Student: The target is a UBC core domain-containing protein from an Acidobacteriota bacterium.

Target sequence: MQQDQFVRSRFPHFRRTTNRGDRIKWRGTLQPSPRSDLYDVEIAYEIPCRPHIQVVTPRLTTWGDLKRQPHTFRDGSLCVHQAHEWHGNKLIAETIIPWTCLWLAFYETWLETGCWLGEGTHPDLPEHSPFGEIVGAAA

Starting nanobody: QVQLVESGGGLVRTGGSLRLSCAASGSVTRLSAFKWYRQAPGLQREWIATIYGNGRVDYASSVEGRFTGSRENEETVYLYLNNLEPEDTAVYYCEVRLLRRGEDYWGQGTQVTVSS

All structures and binding effects here are computed, not measured.

Numbering each chain sequentially, the first trial makes Y52F and R56N in the binder's CDR2 and L99K in CDR3. Tyr52 rests against the target's Trp110, Leu111, Thr113 and Gly114, Arg56 hydrogen-bonds to the Gly114 backbone, and Leu99 touches Asp37. Would these mutations hurt binding?

Tutor: No, they should help, and this becomes the parent sequence. Phe52 keeps the same partners, suggesting the hydroxyl is dispensable. Asn56 hydrogen-bonds to the target's Thr113 backbone, and Lys99 stays against Asp37, whose charge may suit it. No single mutation can take the credit.

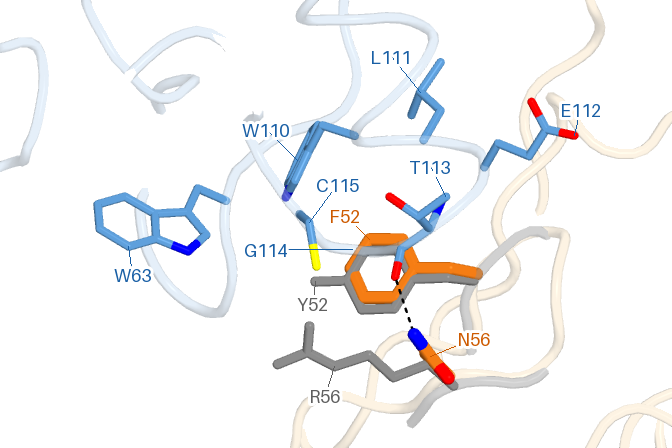
Y52F and R56N near target residues Trp110 to Cys115, with old side chains gray, new ones orange and the target blue. Only one of the repeated predictions is pictured each time, with dashes for its possible hydrogen bonds; a bond that most other predictions lack is treated as absent in the text.

Student: Arg97 in CDR3 contacts the target's Leu60 and Thr61 and hydrogen-bonds to that loop's backbone, close to the positively charged Arg59. Is R97Y a downgrade?

Tutor: No, a predicted upgrade, and it is kept. Tyr97 still grips the loop, but also reaches the target's helix, touching Leu111 and hydrogen-bonding to Tyr107. The binder's Lys99 gains a salt bridge with Glu108. Spanning loop and helix while removing charge repulsion probably explains the gain.

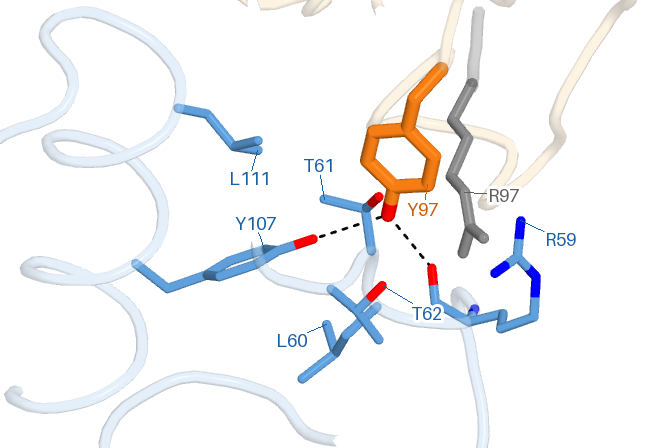
R97Y with target residues Arg59 to Thr62, Tyr107 and Leu111.

Student: Arg100 in CDR3 forms a salt bridge with the target's Asp37. What is the net effect of R100K?

Tutor: No net effect is predicted, so the parent sequence stands. Lys100 only grazes Asp37 and Pro58, which suggests that the salt bridge contributes little.

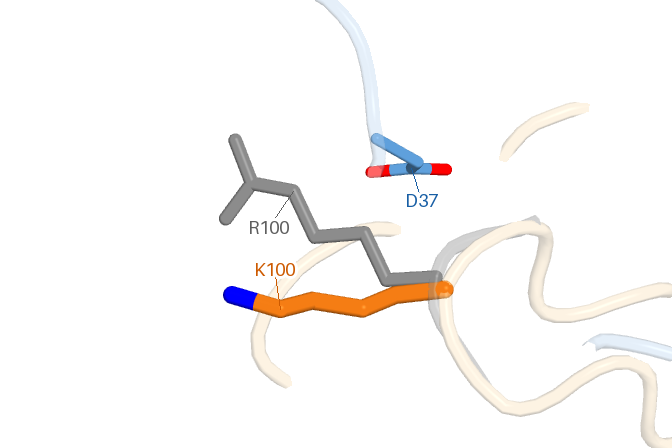
R100K beside the target's Asp37.

Student: Thr29 and Ala33 in CDR1 and Leu98 in CDR3 have no lasting contact with the target. Would T29D, A33V and L98V together disrupt binding?

Tutor: No, they enhance predicted binding, and all are carried forward. Val33 now lies against the target's Leu111, while Asp29 and Val98 make no stable contact. Extra hydrophobic packing is a plausible reason, though the valine at 33 is not tested alone.

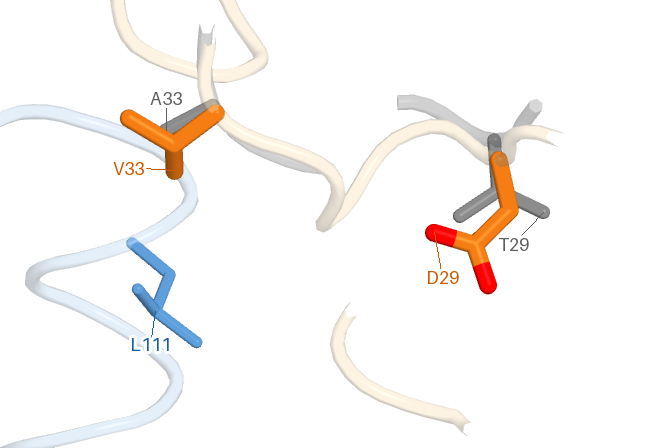
A33V and T29D, with the target's Leu111.

Student: The binder's Tyr97 links the target's Arg59 to Thr61 stretch with Tyr107 and Leu111. Explain what Y97S does to binding.

Tutor: It severely impairs predicted binding and is discarded. Ser97 touches only Thr61. Serine has a hydroxyl too, but seems far too short to carry it to Tyr107 or replace the ring's packing.

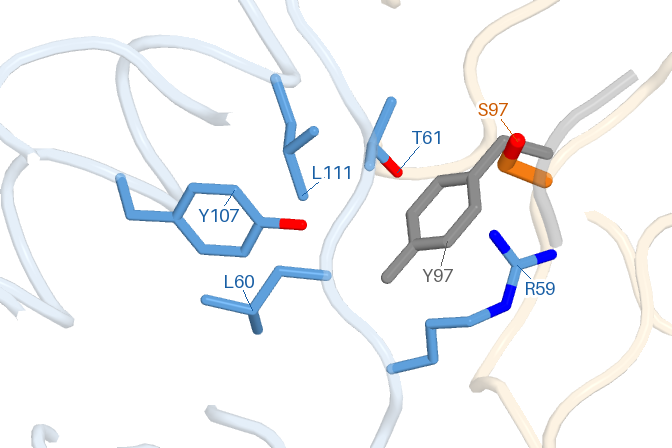
Y97S with target residues Arg59 to Thr61, Tyr107 and Leu111.

Student: Val28 in CDR1 makes no consistent contact with the target. Does binding survive V28S intact?

Tutor: Yes, it is predicted to improve, so Ser28 joins the parent sequence. The serine makes no consistent contact either, leaving the gain unexplained by the interface.

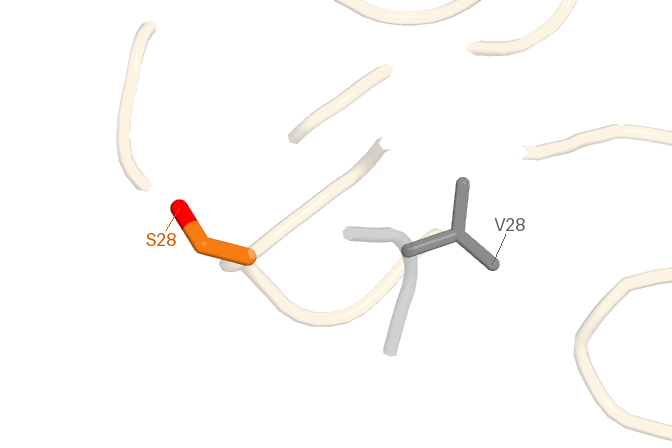
V28S, with the old binder laid onto the new pose and no target residue close enough to draw.

Student: Back at Tyr97, with its hydrogen bonds to the target's Tyr107 and Arg59 backbone, would Y97V hurt how the binder sticks?

Tutor: Yes, it's predicted to hurt, and tyrosine stays. Val97 just brushes the target's Thr61. The binder's Lys99 also loses its salt bridges to Asp37 and Glu108 and its contact with Leu111, although Arg100 gains a hold on Asp37. Hydrophobic character without reach appears insufficient.

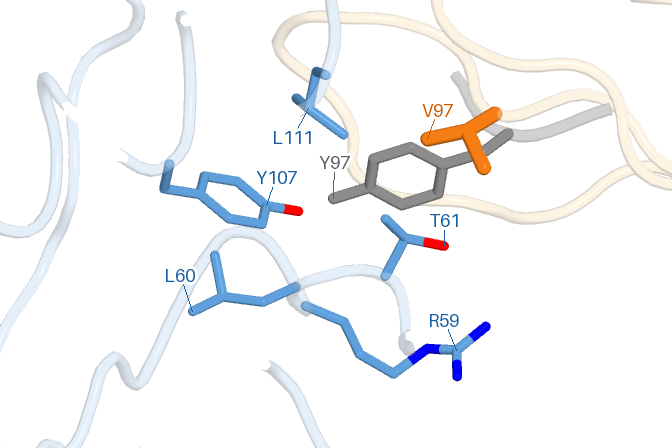
Y97V with target residues Arg59 to Thr61, Tyr107 and Leu111.

Student: Phe52 in CDR2 sits against the target's Trp110, Leu111, Thr113 and Gly114. Should F52L be considered a downgrade?

Tutor: Yes, a downgrade in the predictions, so it is dropped. Leu52 keeps Thr113 and Gly114 and picks up Trp63, but loses Trp110 and Leu111. The binder's Tyr97 also slips off Leu60 and Leu111. An aromatic ring, whether tyrosine or phenylalanine, probably covers this helix end better.

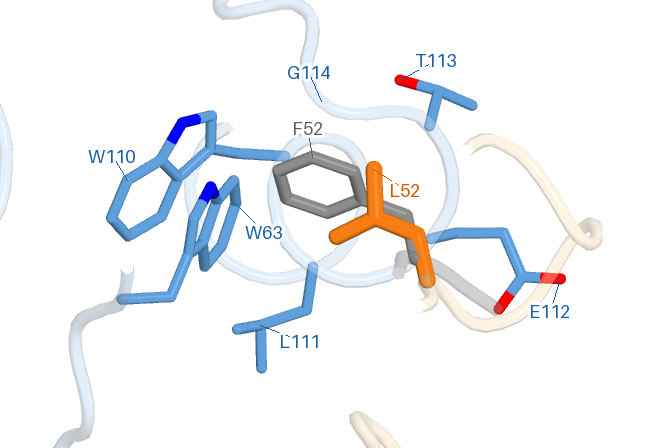
F52L with target residues Trp63 and Trp110 to Gly114.

Student: Gly102 in CDR3 hydrogen-bonds through its backbone to the target's Arg59. What is the net effect of G102A?

Tutor: A net loss in predicted binding, so glycine stays. Ala102 keeps the hydrogen bond and adds contact with Pro58 and Arg59, so the contacts don't explain it. Perhaps the loop needs a backbone shape that glycine adopts more easily.

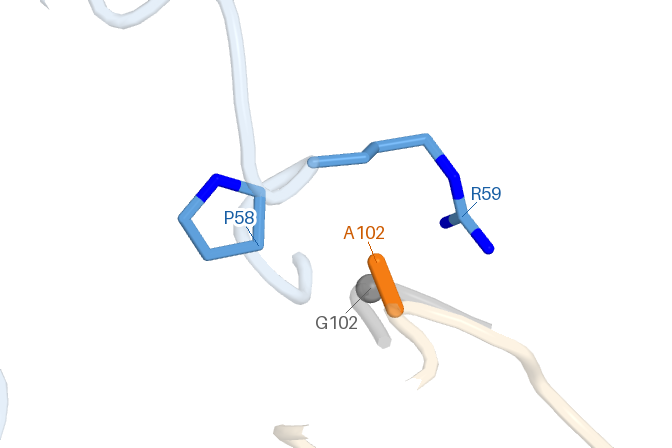
G102A beside the target's Pro58 and Arg59.

Student: In the current parent sequence, Arg100 only skims the target's Asp37 and Pro58. Would R100K disrupt binding in this setting?

Tutor: No, modelled binding looks undisturbed, and the parent sequence is retained. Lys100 skims the same residues, consistent with a peripheral position where either positive side chain serves.

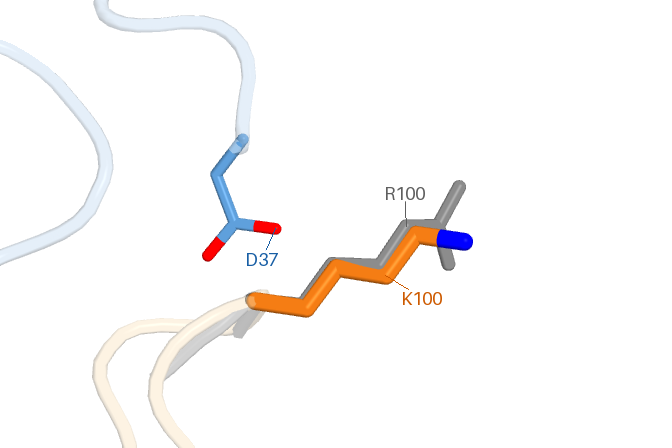
R100K near the target's Asp37.

Student: The binder's Asn54 touches the target's Glu112 and Thr113, with a backbone-to-backbone hydrogen bond to Glu112. Asn56 bonds to the Thr113 backbone, and Arg100 remains peripheral. Explain what N54P, N56F and R100L do together.

Tutor: They sharply impair predicted binding and are rejected. Pro54 and Phe56 still touch the target, but the hydrogen bonds at both positions vanish, as do those from the binder's Gly53 to Leu111 and Glu112. Leu100 makes little contact. Proline lacks a backbone NH and could distort this turn, though the trial cannot single it out.

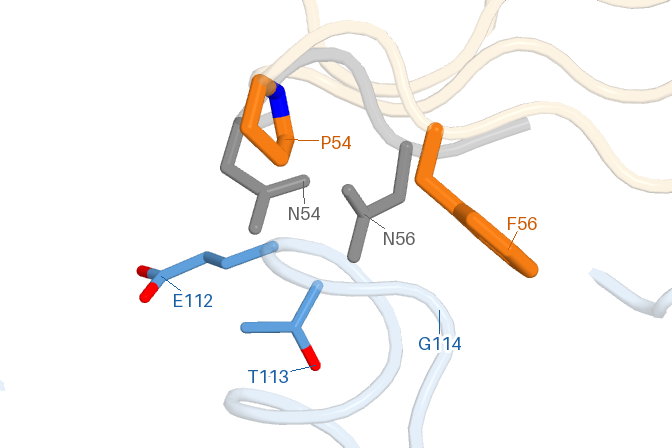
N54P and N56F with target residues Glu112 to Gly114.

Student: The binder's Val33 touches the target's Leu111, Asn54 bonds to Glu112, and Tyr97 spans loop and helix. Does binding survive V33Y, N54S and Y97I intact?

Tutor: No, it is expected to weaken greatly, and none is kept. The prediction settles on no reliable arrangement, so there are no new contacts to read. Losing Tyr97 is a suspect given the earlier trials, but the other mutations may contribute.

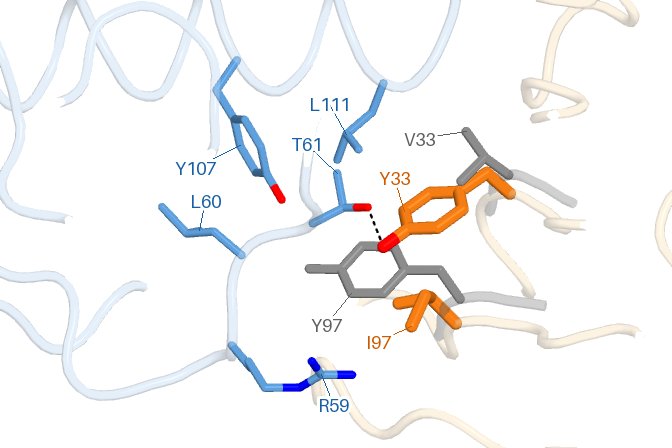
Y97I and V33Y with target residues Arg59 to Thr61, Tyr107 and Leu111.

Student: The binder's Gly53 bonds to the backbone of the target's Leu111 and Glu112, Arg100 grazes Asp37 and Pro58, and Gly102 bonds to Arg59. Would G53P, R100E and G102D hurt?

Tutor: Yes, they're predicted to hurt badly, so the parent sequence stands. The binder's placement is too uncertain to assign contacts. Replacing both glycines might strain their loops, and new negative charges might repel the target's Asp37, but these possibilities cannot be separated.

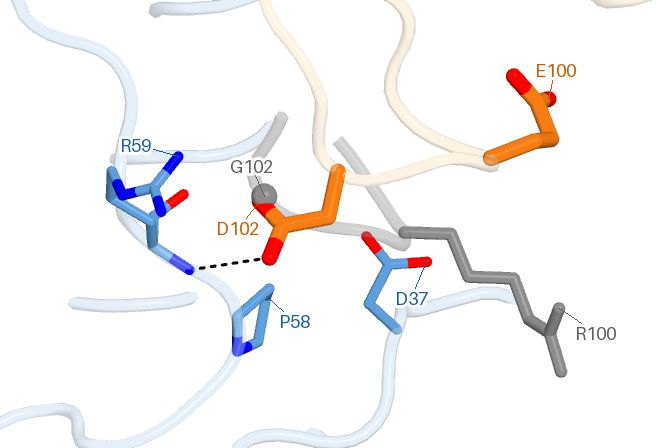
G102D and R100E with the target's Asp37, Pro58 and Arg59.

Student: Ser32 in CDR1 lightly touches the target's Leu111, while Arg100 and Glu103 in CDR3 brush Asp37 and Arg59, respectively. Is the variant with S32Q, R100Q and E103A a downgrade?

Tutor: Yes, a computed downgrade, and it is set aside. Gln32 presses on the target's Leu111 and hydrogen-bonds to Glu112, which also gains a salt bridge with the binder's Arg30. Gln100 and Ala103 remain marginal. These added contacts don't account for the loss.

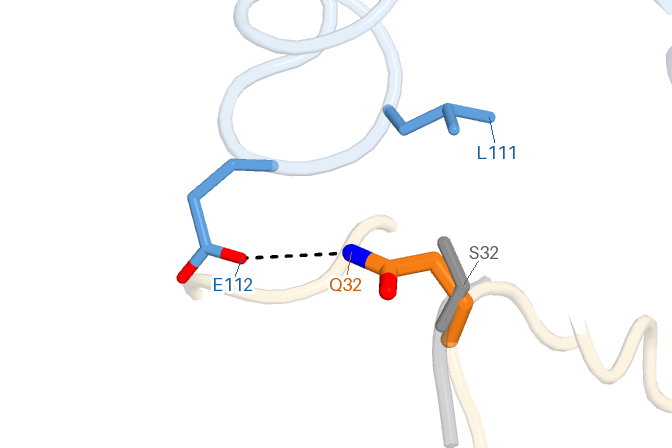
S32Q with the target's Leu111 and Glu112.

Student: The binder's Gly53 bonds to the target's Leu111 and Glu112, Tyr97 reaches from the Arg59 loop to the helix, and Gly102 bonds to Arg59. What is the net effect of G53I, Y97I and G102R?

Tutor: A predicted net loss, so none is adopted. Ile53 touches Leu111 and Glu112 but loses the backbone bond to Glu112. Ile97 reaches only Thr61, while Arg102 keeps the Arg59 bond and touches Thr57. The binder's Lys99 loses its salt bridges, echoing Y97V, so the missing tyrosine may be part of the cause.

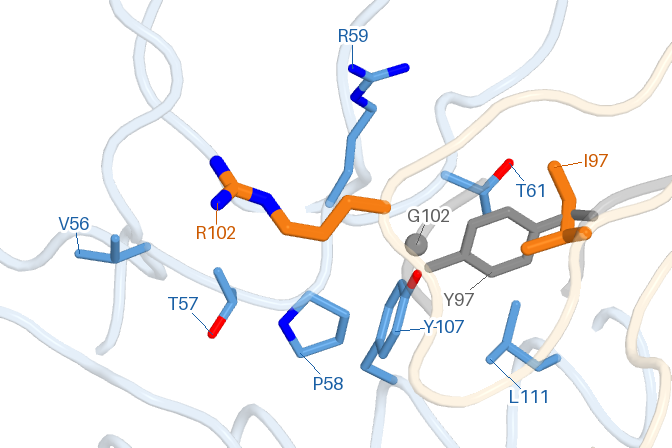
Y97I and G102R with target residues Val56 to Arg59, Thr61, Tyr107 and Leu111.

Student: Asp104 in CDR3 forms a salt bridge with the target's Arg59. Would D104S disrupt binding?

Tutor: No, predicted binding looks about the same, and aspartate stays. Ser104 hydrogen-bonds to Arg59 instead, so a neutral polar partner seems adequate.

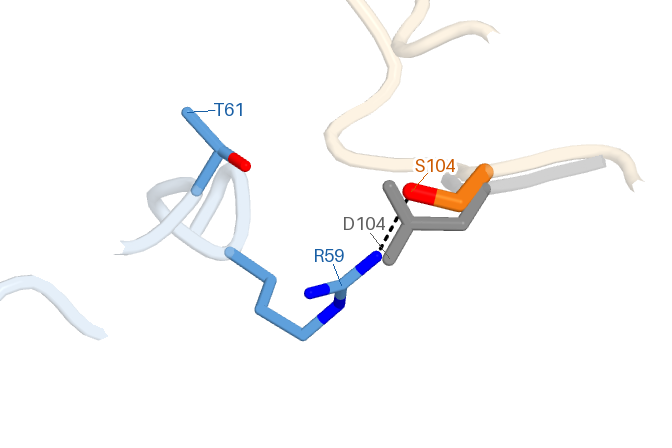
D104S with the target's Arg59 and Thr61.

Student: Which design is best overall?

Tutor: The parent sequence carrying V28S, T29D, A33V, Y52F, R56N, R97Y, L98V and L99K. It is predicted to bind far better than the start, with a confidently modelled interface.

Final sequence: QVQLVESGGGLVRTGGSLRLSCAASGSSDRLSVFKWYRQAPGLQREWIATIFGNGNVDYASSVEGRFTGSRENEETVYLYLNNLEPEDTAVYYCEVYVKRRGEDYWGQGTQVTVSS

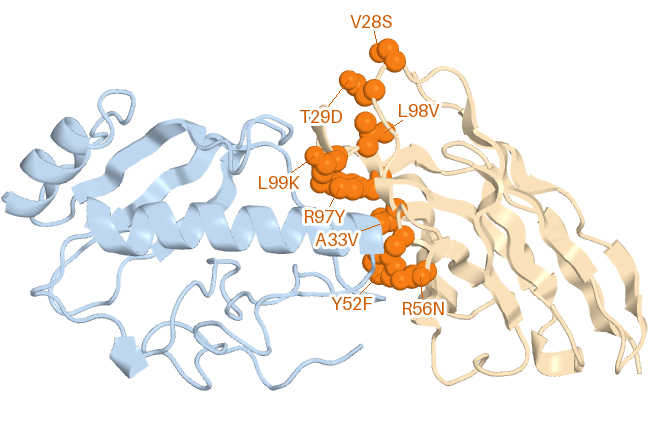
The whole final complex, with the target pale blue, the binder pale orange and side chains that differ from the start as orange spheres.

Student: What does this target want from a binder?

Tutor: The predictions favor aromatic rings at two binder positions. Tyrosine at 97 joins the target's Arg59 loop to Tyr107 and Leu111, and phenylalanine at 52 covers Trp110 and Leu111. Around them, the best design has Val33 against Leu111 and Lys99 paired with Asp37 and Glu108, although both arrived alongside other mutations.

Hydrogen bonds complete the modelled interface. The binder's Gly53, Asn54 and Asn56 engage the target's backbone from Leu111 to Thr113, and Gly102 meets Arg59. In the framework, Lys35 bonds to Thr61 and Thr62 and Trp47 rests on Gly64 and Asp65, though neither is varied.

Position 100 accepts arginine or lysine, and 104 aspartate or serine. The predictions argue against smaller side chains at 97, leucine at 52, replacing Gly102 and, more tentatively, proline at 53 or 54. Extra contacts alone do not guarantee better predicted binding.